Engineer: The target is a DUF4440 domain-containing protein from Actinomycetes.

Target sequence: MSIEVEVVAEEFGRVLLGNDASLIAEYFTDDWVYVGPDGMVPKADLIEWISSGRLAHHTMEAVGPERTVVTRDAVLVTCRRTSTGAWEGEPYATDEWITDLWVRSGDTWRCAFSQKTPA

Starting nanobody sequence: QVQLVESGGGLVQPGGSLRLSCAASGFTFSRYLMIWVRQAPGKGPEWIAYITSDGKTFRDDSTKGRFTISRDNAKNTLYLQMTSLKPEDTALYYCARANETFISKRYRGPGTQVTVSS

In silico complex, binder last:
Amino acid sequence: MSIEVEVVAEEFGRVLLGNDASLIAEYFTDDWVYVGPDGMVPKADLIEWISSGRLAHHTMEAVGPERTVVTRDAVLVTCRRTSTGAWEGEPYATDEWITDLWVRSGDTWRCAFSQKTPA
Amino acid sequence: QVQLVESGGGLVQPGGSLRLSCAASGFTFSRYLMIWVRQAPGKGPEWIAYITSDGKTFRDDSTKGRFTISRDNAKNTLYLQMTSLKPEDTALYYCARANETFISKRYRGPGTQVTVSS
């Protein structure tokens, strides 16, 4: 059964807030990275931070509409999002433009790359 | 350079009200999401409310709508209007500017103490 990328992306947003590292990891390709102002974060680092409690997600809210670019085998989704959480026990808040590259993976979609730019 | 200074805390009886202020300098205040955080004795810090640069607000359900965040971009000031205060609201309240990333340097003030006691 083929699932739409929008459904997967919405589910992923909720899954992040649960902070279950193994479940979150299922939404990424093995070689996923996120790139932001501080550089490149590989999947293994992100998952370790969540599993160890160094990073915890609390809220994530879309600000305005999503923009999508659909190709044969992938979908780029760009949205401005506010996020709150804790890093090493200290609360943070971010306001970012986030672009995610979703690729087909069997019957579902996995995120292969994320870019974040402060708003 | 970046400075955040809170004021307006104090001792208040249950059911009372306070308005906290956070004066900001050293950055373009109007471009940043701002957040109120509190830390009660013996507890970790918790976010309470945040407001985007264009005024959209978000509140944690734990305050049950008793707290209202606002901003005045012309005065570089963030506010927290607190009503129906309860002893469990006793905490150090501080404001913070949105991080550029979750691991980047955090900018926050030293806080203002709110004590709710009869």
């Amino acid at each position: 059964m083929s699932i739409e990328v929008e459904v997967v992306a919405e589910e992923f947003g909720r899954v992040l807030l649960g902070n279950d590292a193994s479940l979150i990891a299922e939404y990424f390709t093995d070689d996923w990275v996120y790139v932001g102002p501080d550089g490149m974060v590989p999947k293994a680092d992100l998952i370790e931070w969540i599993s160890s409690g160094r990073l915890a997600h609390h809220t994530m809210e879309a600000v305005g509409p999503e923009r999508t670019v659909v190709t044969r085998d992938a979908v780029l989704v760009t949205c401005r999002r506010t996020s709150t959480g804790a890093w090493e026990g200290e609360p943070y808040a971010t306001d970012e433009w986030i672009t995610d590259l979703w690729v087909r993976s069997g019957d579902t979609w996995r995120c292969a790359f994320s870019q974040k730019t402060p708003a | 350079q970046v400075q955040l200074v809170e004021s307006g805390g104090g001792l208040v009886q249950p059911g009372g009200s306070l308005r906290l202020s956070c004066a900001a300098s050293g950055f373009t205040f109007s471009r940043y999401l701002m957040i109120w955080v509190r830390q009660a004795p013996g507890k970790g810090p918790e976010w309470i409310a945040y407001i985007t640069s264009d005024g959209k607000t978000f509140r944690d359900d734990s305050t049950k709508g008793r707290f209202t965040i606002s901003r005045d971009n012309a005065k570089n000031t963030l506010y927290l209007q607190m009503t129906s205060l309860k002893p469990e609201d006793t905490a150090l309240y501080y404001c913070a500017r949105a991080n550029e990333t979750f691991i980047s340097k955090r900018y926050r003030g030293p806080g203002t103490q709110v004590t709710v006691s009869s």

Analyst: Every structure and outcome here is predicted, and none comes from a binding measurement.

Engineer: What does T101Q+R106N do to the nanobody?

Analyst: Predicted affinity falls. In the starting CDR3, T101 lies against target P37 and hydrogen-bonds to target D38, while R106 rests on target W87 and E90. The mutant has no reliable placement, so its contacts are unknown and either mutation could be responsible.

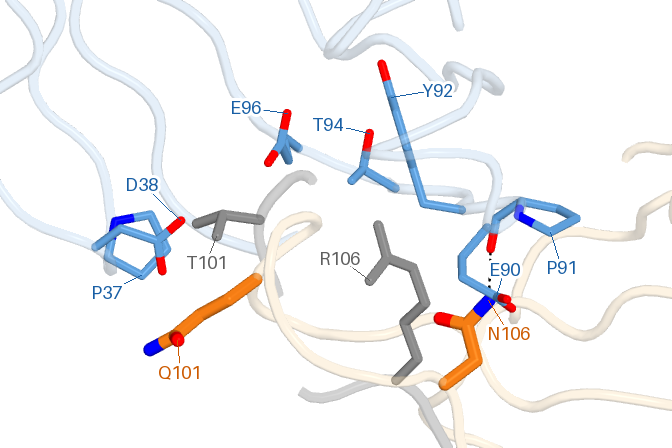
T101Q+R106N near target P37, D38 and E90, with old side chains gray, new ones orange and target residues blue. Each close-up shows one of several predicted models, with close polar atoms joined by dashes; only those that persist from model to model count as bonds in the text.

Engineer: How about T101R+I103L?

Analyst: It scores far below the start. Binder I103 originally touches target W87, and the new arrangement is uncertain. Both mutants so far lengthen residue 101, which may mean that space beside target D38 is limited, though neither isolates that change.

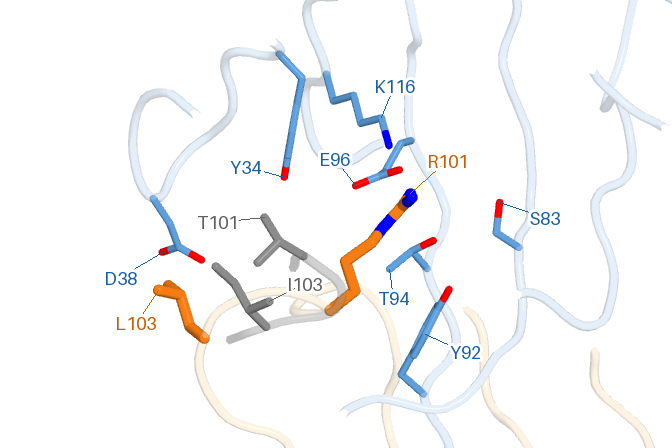
T101R+I103L laid onto the earlier pose, near target Y34, D38 and Y92.

Engineer: And F102D alone?

Analyst: The calculation disfavors it. Binder F102 sits among target Y34, W49, L55, W87 and Y92. No dependable pose emerges for aspartate, but burying a charge among those largely nonpolar side chains is probably costly.

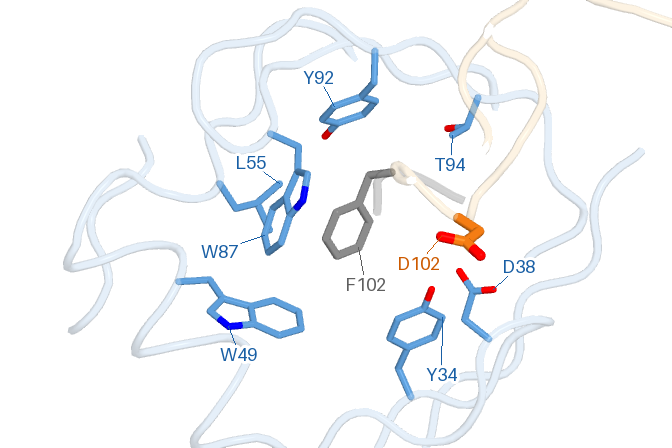
F102D superimposed on the earlier pose, among target Y34, W49, L55, W87 and Y92.

Engineer: What happens with A98N+E100Y?

Analyst: This mutant scores below the start. Binder A98 only grazes target A93, and binder E100 leans on target P118. Both replacements are bulkier, but the modelled complex is too uncertain to show whether crowding is the cause.

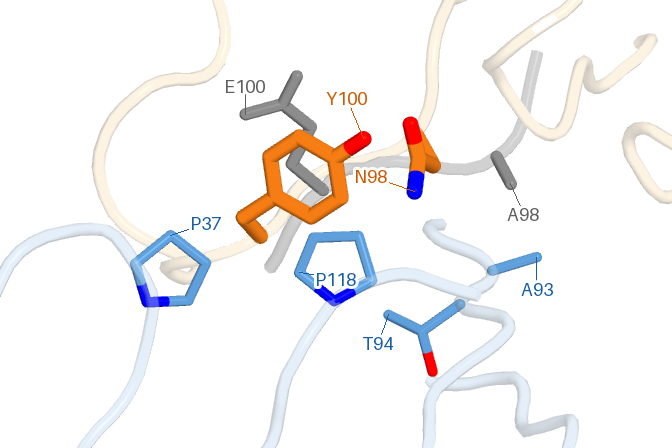
A98N+E100Y beside target P37, A93 and P118.

Engineer: What about A98L by itself?

Analyst: Predicted affinity falls sharply. Alanine's slight contact with target A93 does not explain so large an effect, and leucine cannot be placed reliably. A small residue here may let CDR3 fold against the target strand.

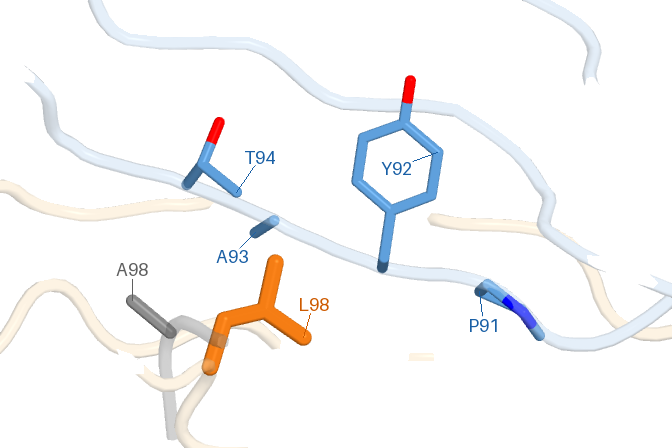
A98L laid onto the earlier pose, beside target P91, Y92, A93 and T94.

Engineer: How does L33H+N99S+F102D fare?

Analyst: It is strongly disfavored by the calculation. In the start, L33 in CDR1 contacts target T82 and D95, while binder N99 lies on target Y92 and pairs backbone to backbone with target A93. The new contacts are unresolved. The drop exceeds that of F102D alone, suggesting further harm from one or both added mutations.

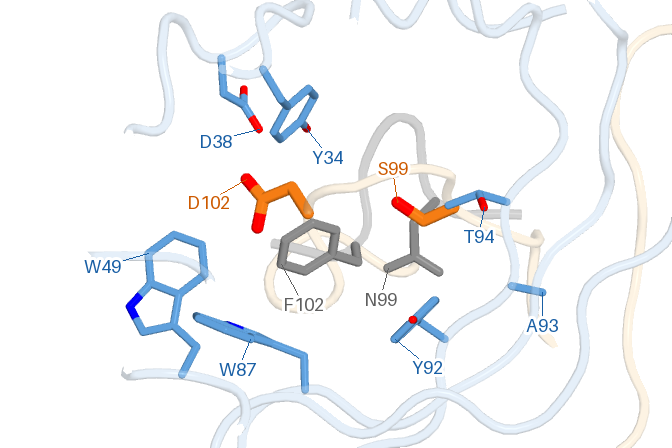
N99S and F102D overlaid on the earlier pose, near target W49, Y92 and A93.

Engineer: And T52F+S53K+F58Y, in CDR2?

Analyst: That scores below the start, which remains the working design. Binder T52 and S53 skim target T82 and R80 respectively, and binder F58 rests on target E61. Lysine might repel that arginine, but there is no trustworthy pose to support this.

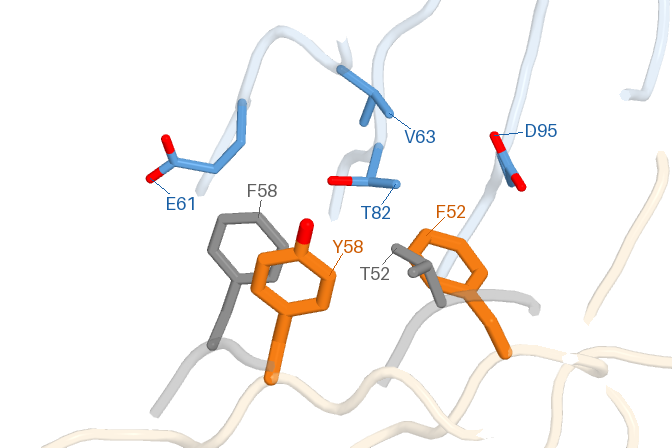
T52F and F58Y near target E61, V63 and T82.

Engineer: What does K56P+I103V do?

Analyst: Predicted affinity holds about level, so neither mutation is kept. Proline gives up binder K56's faint contact with target A62, and valine still touches target W87 as isoleucine does. Little seems to be lost by either change.

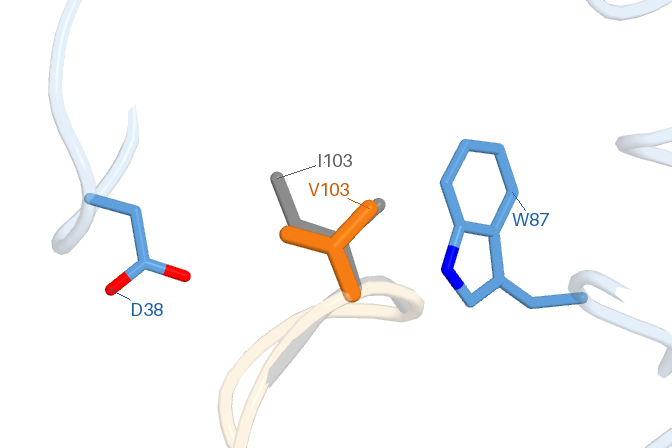
I103V beside target D38 and W87.

Engineer: What about I103R?

Analyst: Predicted affinity rises, and this becomes the working design. Arginine keeps the contact with target W87, reaches target W49 and forms a salt bridge with target D38. Its length and charge could both help. Binder T101 also settles against D38, and binder R106 gains a hydrogen bond to the target E90 backbone.

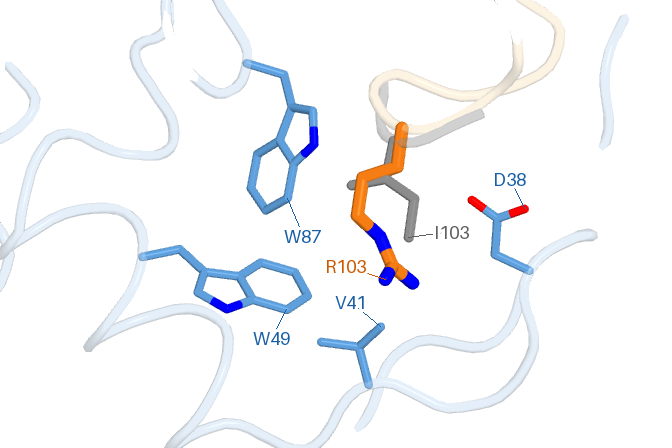
I103R among target D38, V41, W49 and W87.

Engineer: How does Y50K+R103D+S104H compare with that?

Analyst: It scores below the working design. In CDR2, lysine preserves Y50's contacts with target T82 and T84 and adds a salt bridge to target E61. Binder H104 hydrogen-bonds to target D38, which serine hardly reaches. However, binder D103 puts a like charge beside D38 and loses target W49, while binder T101 lets go of D38. Those losses plausibly outweigh the gains, though no mutation is isolated.

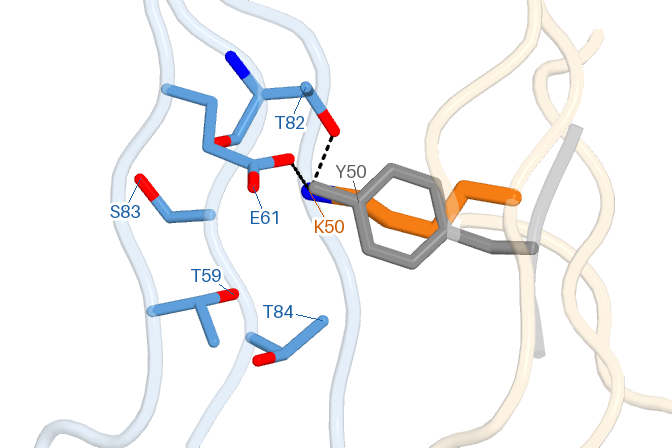
Y50K near target E61, T82 and T84.

Engineer: And K56I+F102P?

Analyst: The calculation favors the pair, and both carry forward. Binder residue 56 trades a glancing contact with target A62 for one with V63. Proline keeps only target L55 and Y92 from phenylalanine's partners, so the aromatic ring appears dispensable here. Elsewhere, binder D54 gains a salt bridge to target R80, and binder R106 loses a hydrogen bond to the target W87 backbone. These contacts do not clearly explain the gain.

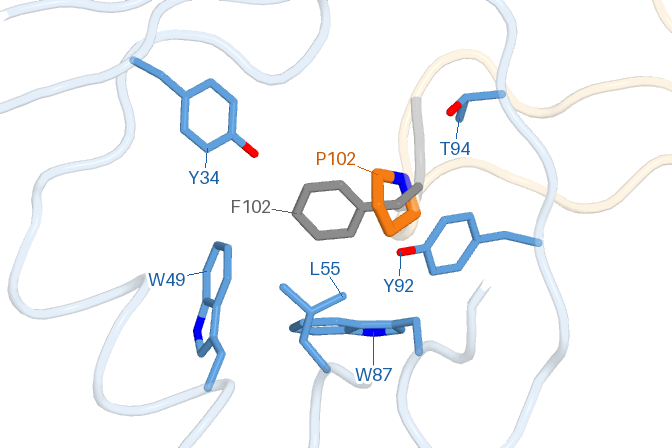
F102P among target Y34, W49, L55, W87 and Y92.

Engineer: What comes of N99Q+T101S?

Analyst: It scores about level with the working design and is not adopted. Glutamine keeps target Y92 and the backbone pairing with target A93, but drops asparagine's extra hydrogen bond. Serine loses threonine's packing on target P37 and D38 yet still hydrogen-bonds to D38, so the hydroxyl may be what matters.

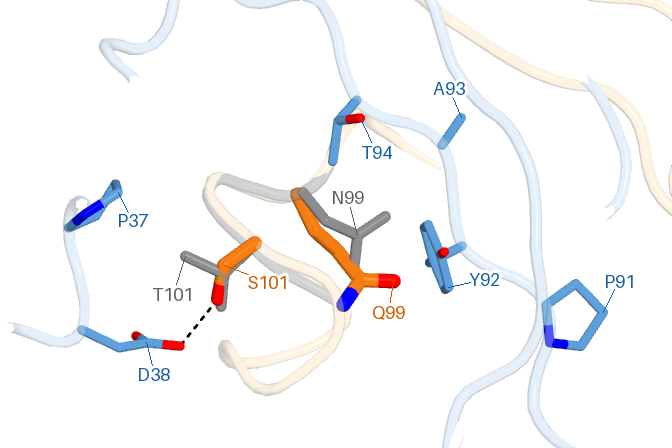
N99Q+T101S near target P37, D38, Y92 and A93.

Engineer: How about F58K+N99Q+E100D?

Analyst: Predicted affinity rises, and all three join the working design. Where phenylalanine simply rests on target E61, lysine adds a salt bridge and also touches target T59. Binder Q99 keeps the backbone pairing, and binder D100 contacts target P118 as well as the P37 that glutamate touches. The lysine is a plausible contributor, but its effect is not separated from the others.

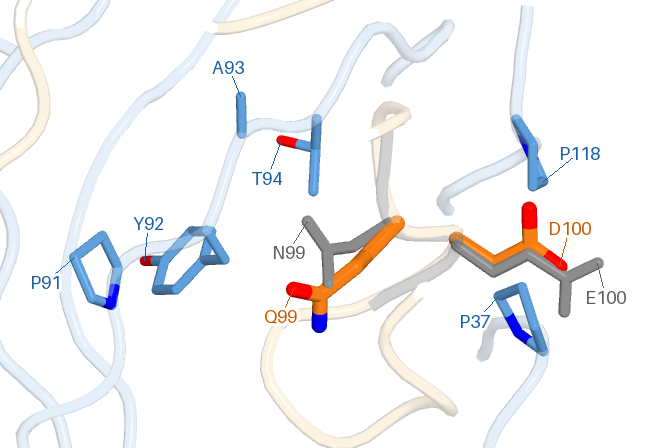
N99Q and E100D near target P37, Y92, A93 and P118.

Engineer: What if D100E restores the glutamate?

Analyst: The calculation has no real preference, so D100 stays. Both acids lie against target P37 and P118, which suggests that shortening this side chain contributes little to the preceding gain.

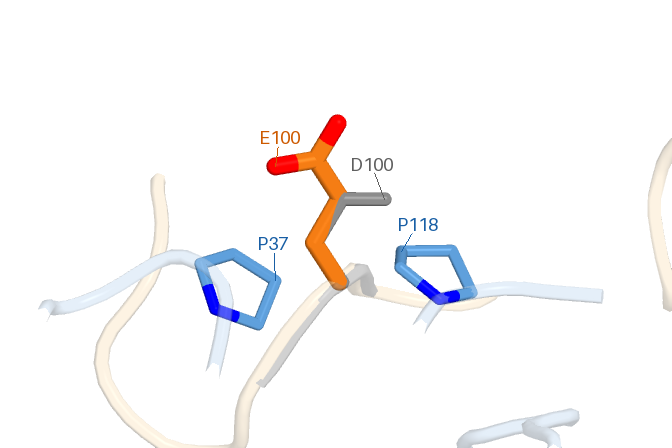
D100E beside target P37 and P118.

Engineer: And I35A+D100N+R106K?

Analyst: Predicted affinity falls. Alanine loses binder I35's contact with target A93, while asparagine keeps target P37 and P118. Binder R106 hydrogen-bonds to the backbone of target E90 and P91, whereas lysine retains only the bond to P91. Lost packing and lost hydrogen bonding could each contribute.

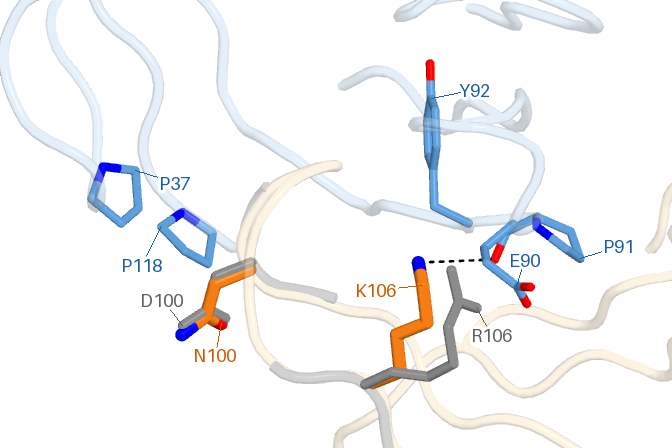
D100N and R106K near target P37, E90, P91 and P118.

Engineer: What does I56L+K58N do?

Analyst: It scores about the same, leaving the working design unchanged. Asparagine gives up target T59 and the salt bridge to target E61, while leucine sits more firmly on target V63 than isoleucine does. Either the changes offset each other or the bridge is worth little.

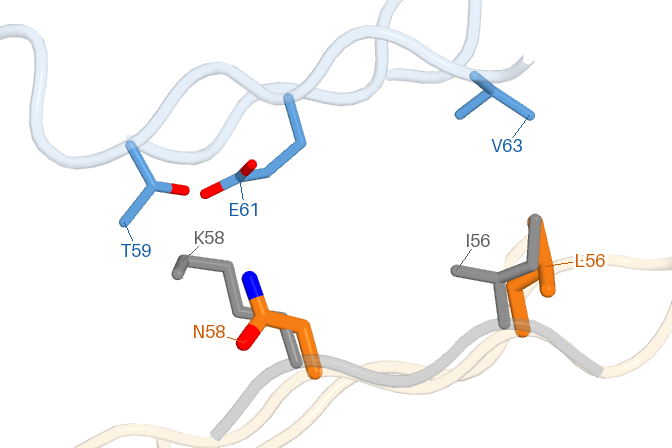
I56L+K58N beside target T59, E61 and V63.

Engineer: How does S53D fare?

Analyst: Predicted affinity is essentially unchanged, and serine stays. Aspartate turns a marginal contact with target R80 into a salt bridge, but binder D54 loses its own bridge to that arginine. The new charge also lies near target D95. Exchanging one bridge for another apparently brings no net benefit.

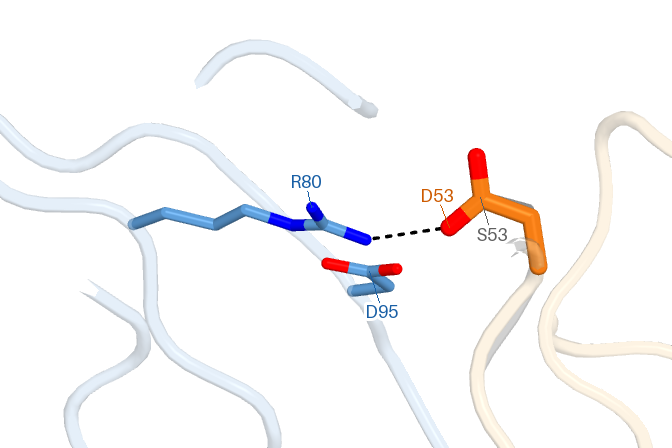
S53D near target R80 and D95.

Engineer: What about R103Y?

Analyst: It scores on a par with the working design, so arginine is retained. Tyrosine loses the salt bridge to target D38 but keeps target W49 and W87 and adds V41. Reaching W49 may therefore matter more than charge. New hydrogen bonds, from binder S104 to target D38 and binder Y94 to target E90, could also compensate.

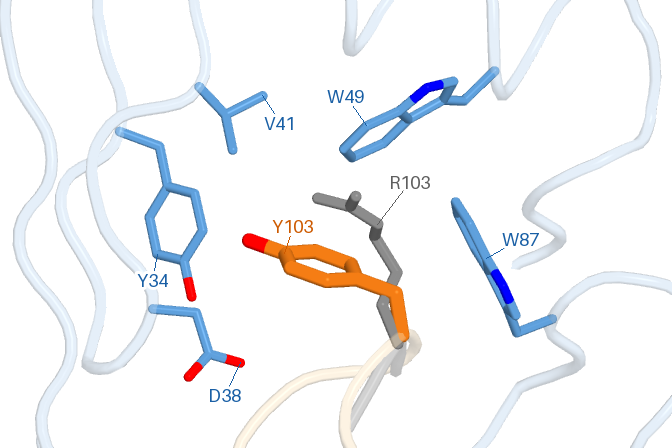
R103Y among target D38, V41, W49 and W87.

Engineer: And K58F+R106Q?

Analyst: This mutant is disfavored by the calculation. Phenylalanine still touches target E61 but loses the salt bridge and target T59. Glutamine keeps the hydrogen bond to the target P91 backbone but loses arginine's hold on target E90. Both mutations remove a positive charge near a target glutamate, and their effects cannot be separated.

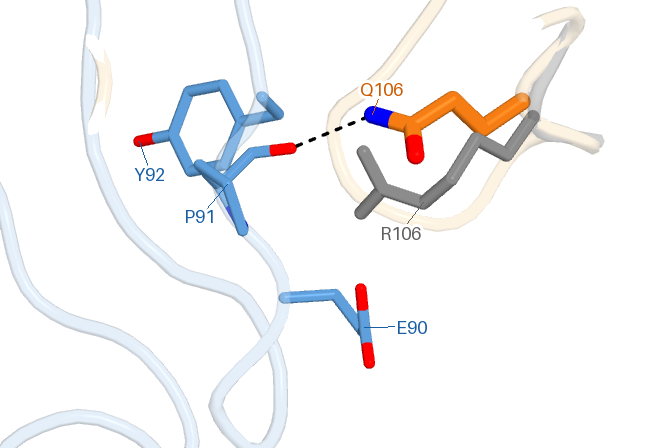
R106Q beside target E90, P91 and Y92.

Engineer: Which design ranks highest overall?

Analyst: The one carrying K56I+F58K+N99Q+E100D+F102P+I103R. It scores far above the start, and its interface is confidently predicted.

Final nanobody sequence: QVQLVESGGGLVQPGGSLRLSCAASGFTFSRYLMIWVRQAPGKGPEWIAYITSDGITKRDDSTKGRFTISRDNAKNTLYLQMTSLKPEDTALYYCARAQDTPRSKRYRGPGTQVTVSS

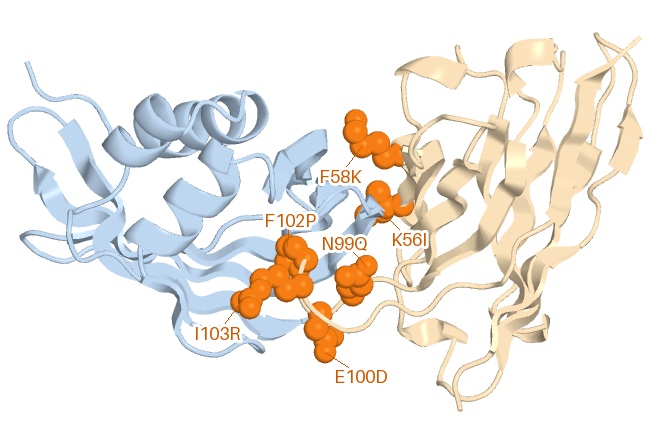
The whole final complex, with the target pale blue, the binder pale orange and side chains that differ from the start as orange spheres.

Engineer: So what does this target want from a binder?

Analyst: The predictions favor a CDR3 that pairs its backbone with target A93 through residue 99, either asparagine or glutamine, and offers target D38 a small hydroxyl side chain at 101. They favor a nonpolar residue at 102 against target L55 and Y92, where proline suffices, and a large one at 103, arginine or tyrosine, that reaches target W49 and W87. Either acid suits position 100. Arginine appears preferable at 106, along target E90 and P91, although it is never changed alone.

Outside CDR3, binder L33, I35, W47 and Y50 cover the target strands with nonpolar and aromatic side chains, and framework V37 and P45 meet target P91. Binder D54 and K58 pair with target R80 and E61, though a salt bridge does not guarantee higher predicted affinity.

The calculation most clearly disfavors leucine at binder position 98 and aspartate at 102. Combined mutants also suggest avoiding long side chains at 101, an acid at 103, and shorter residues at 35 or 106.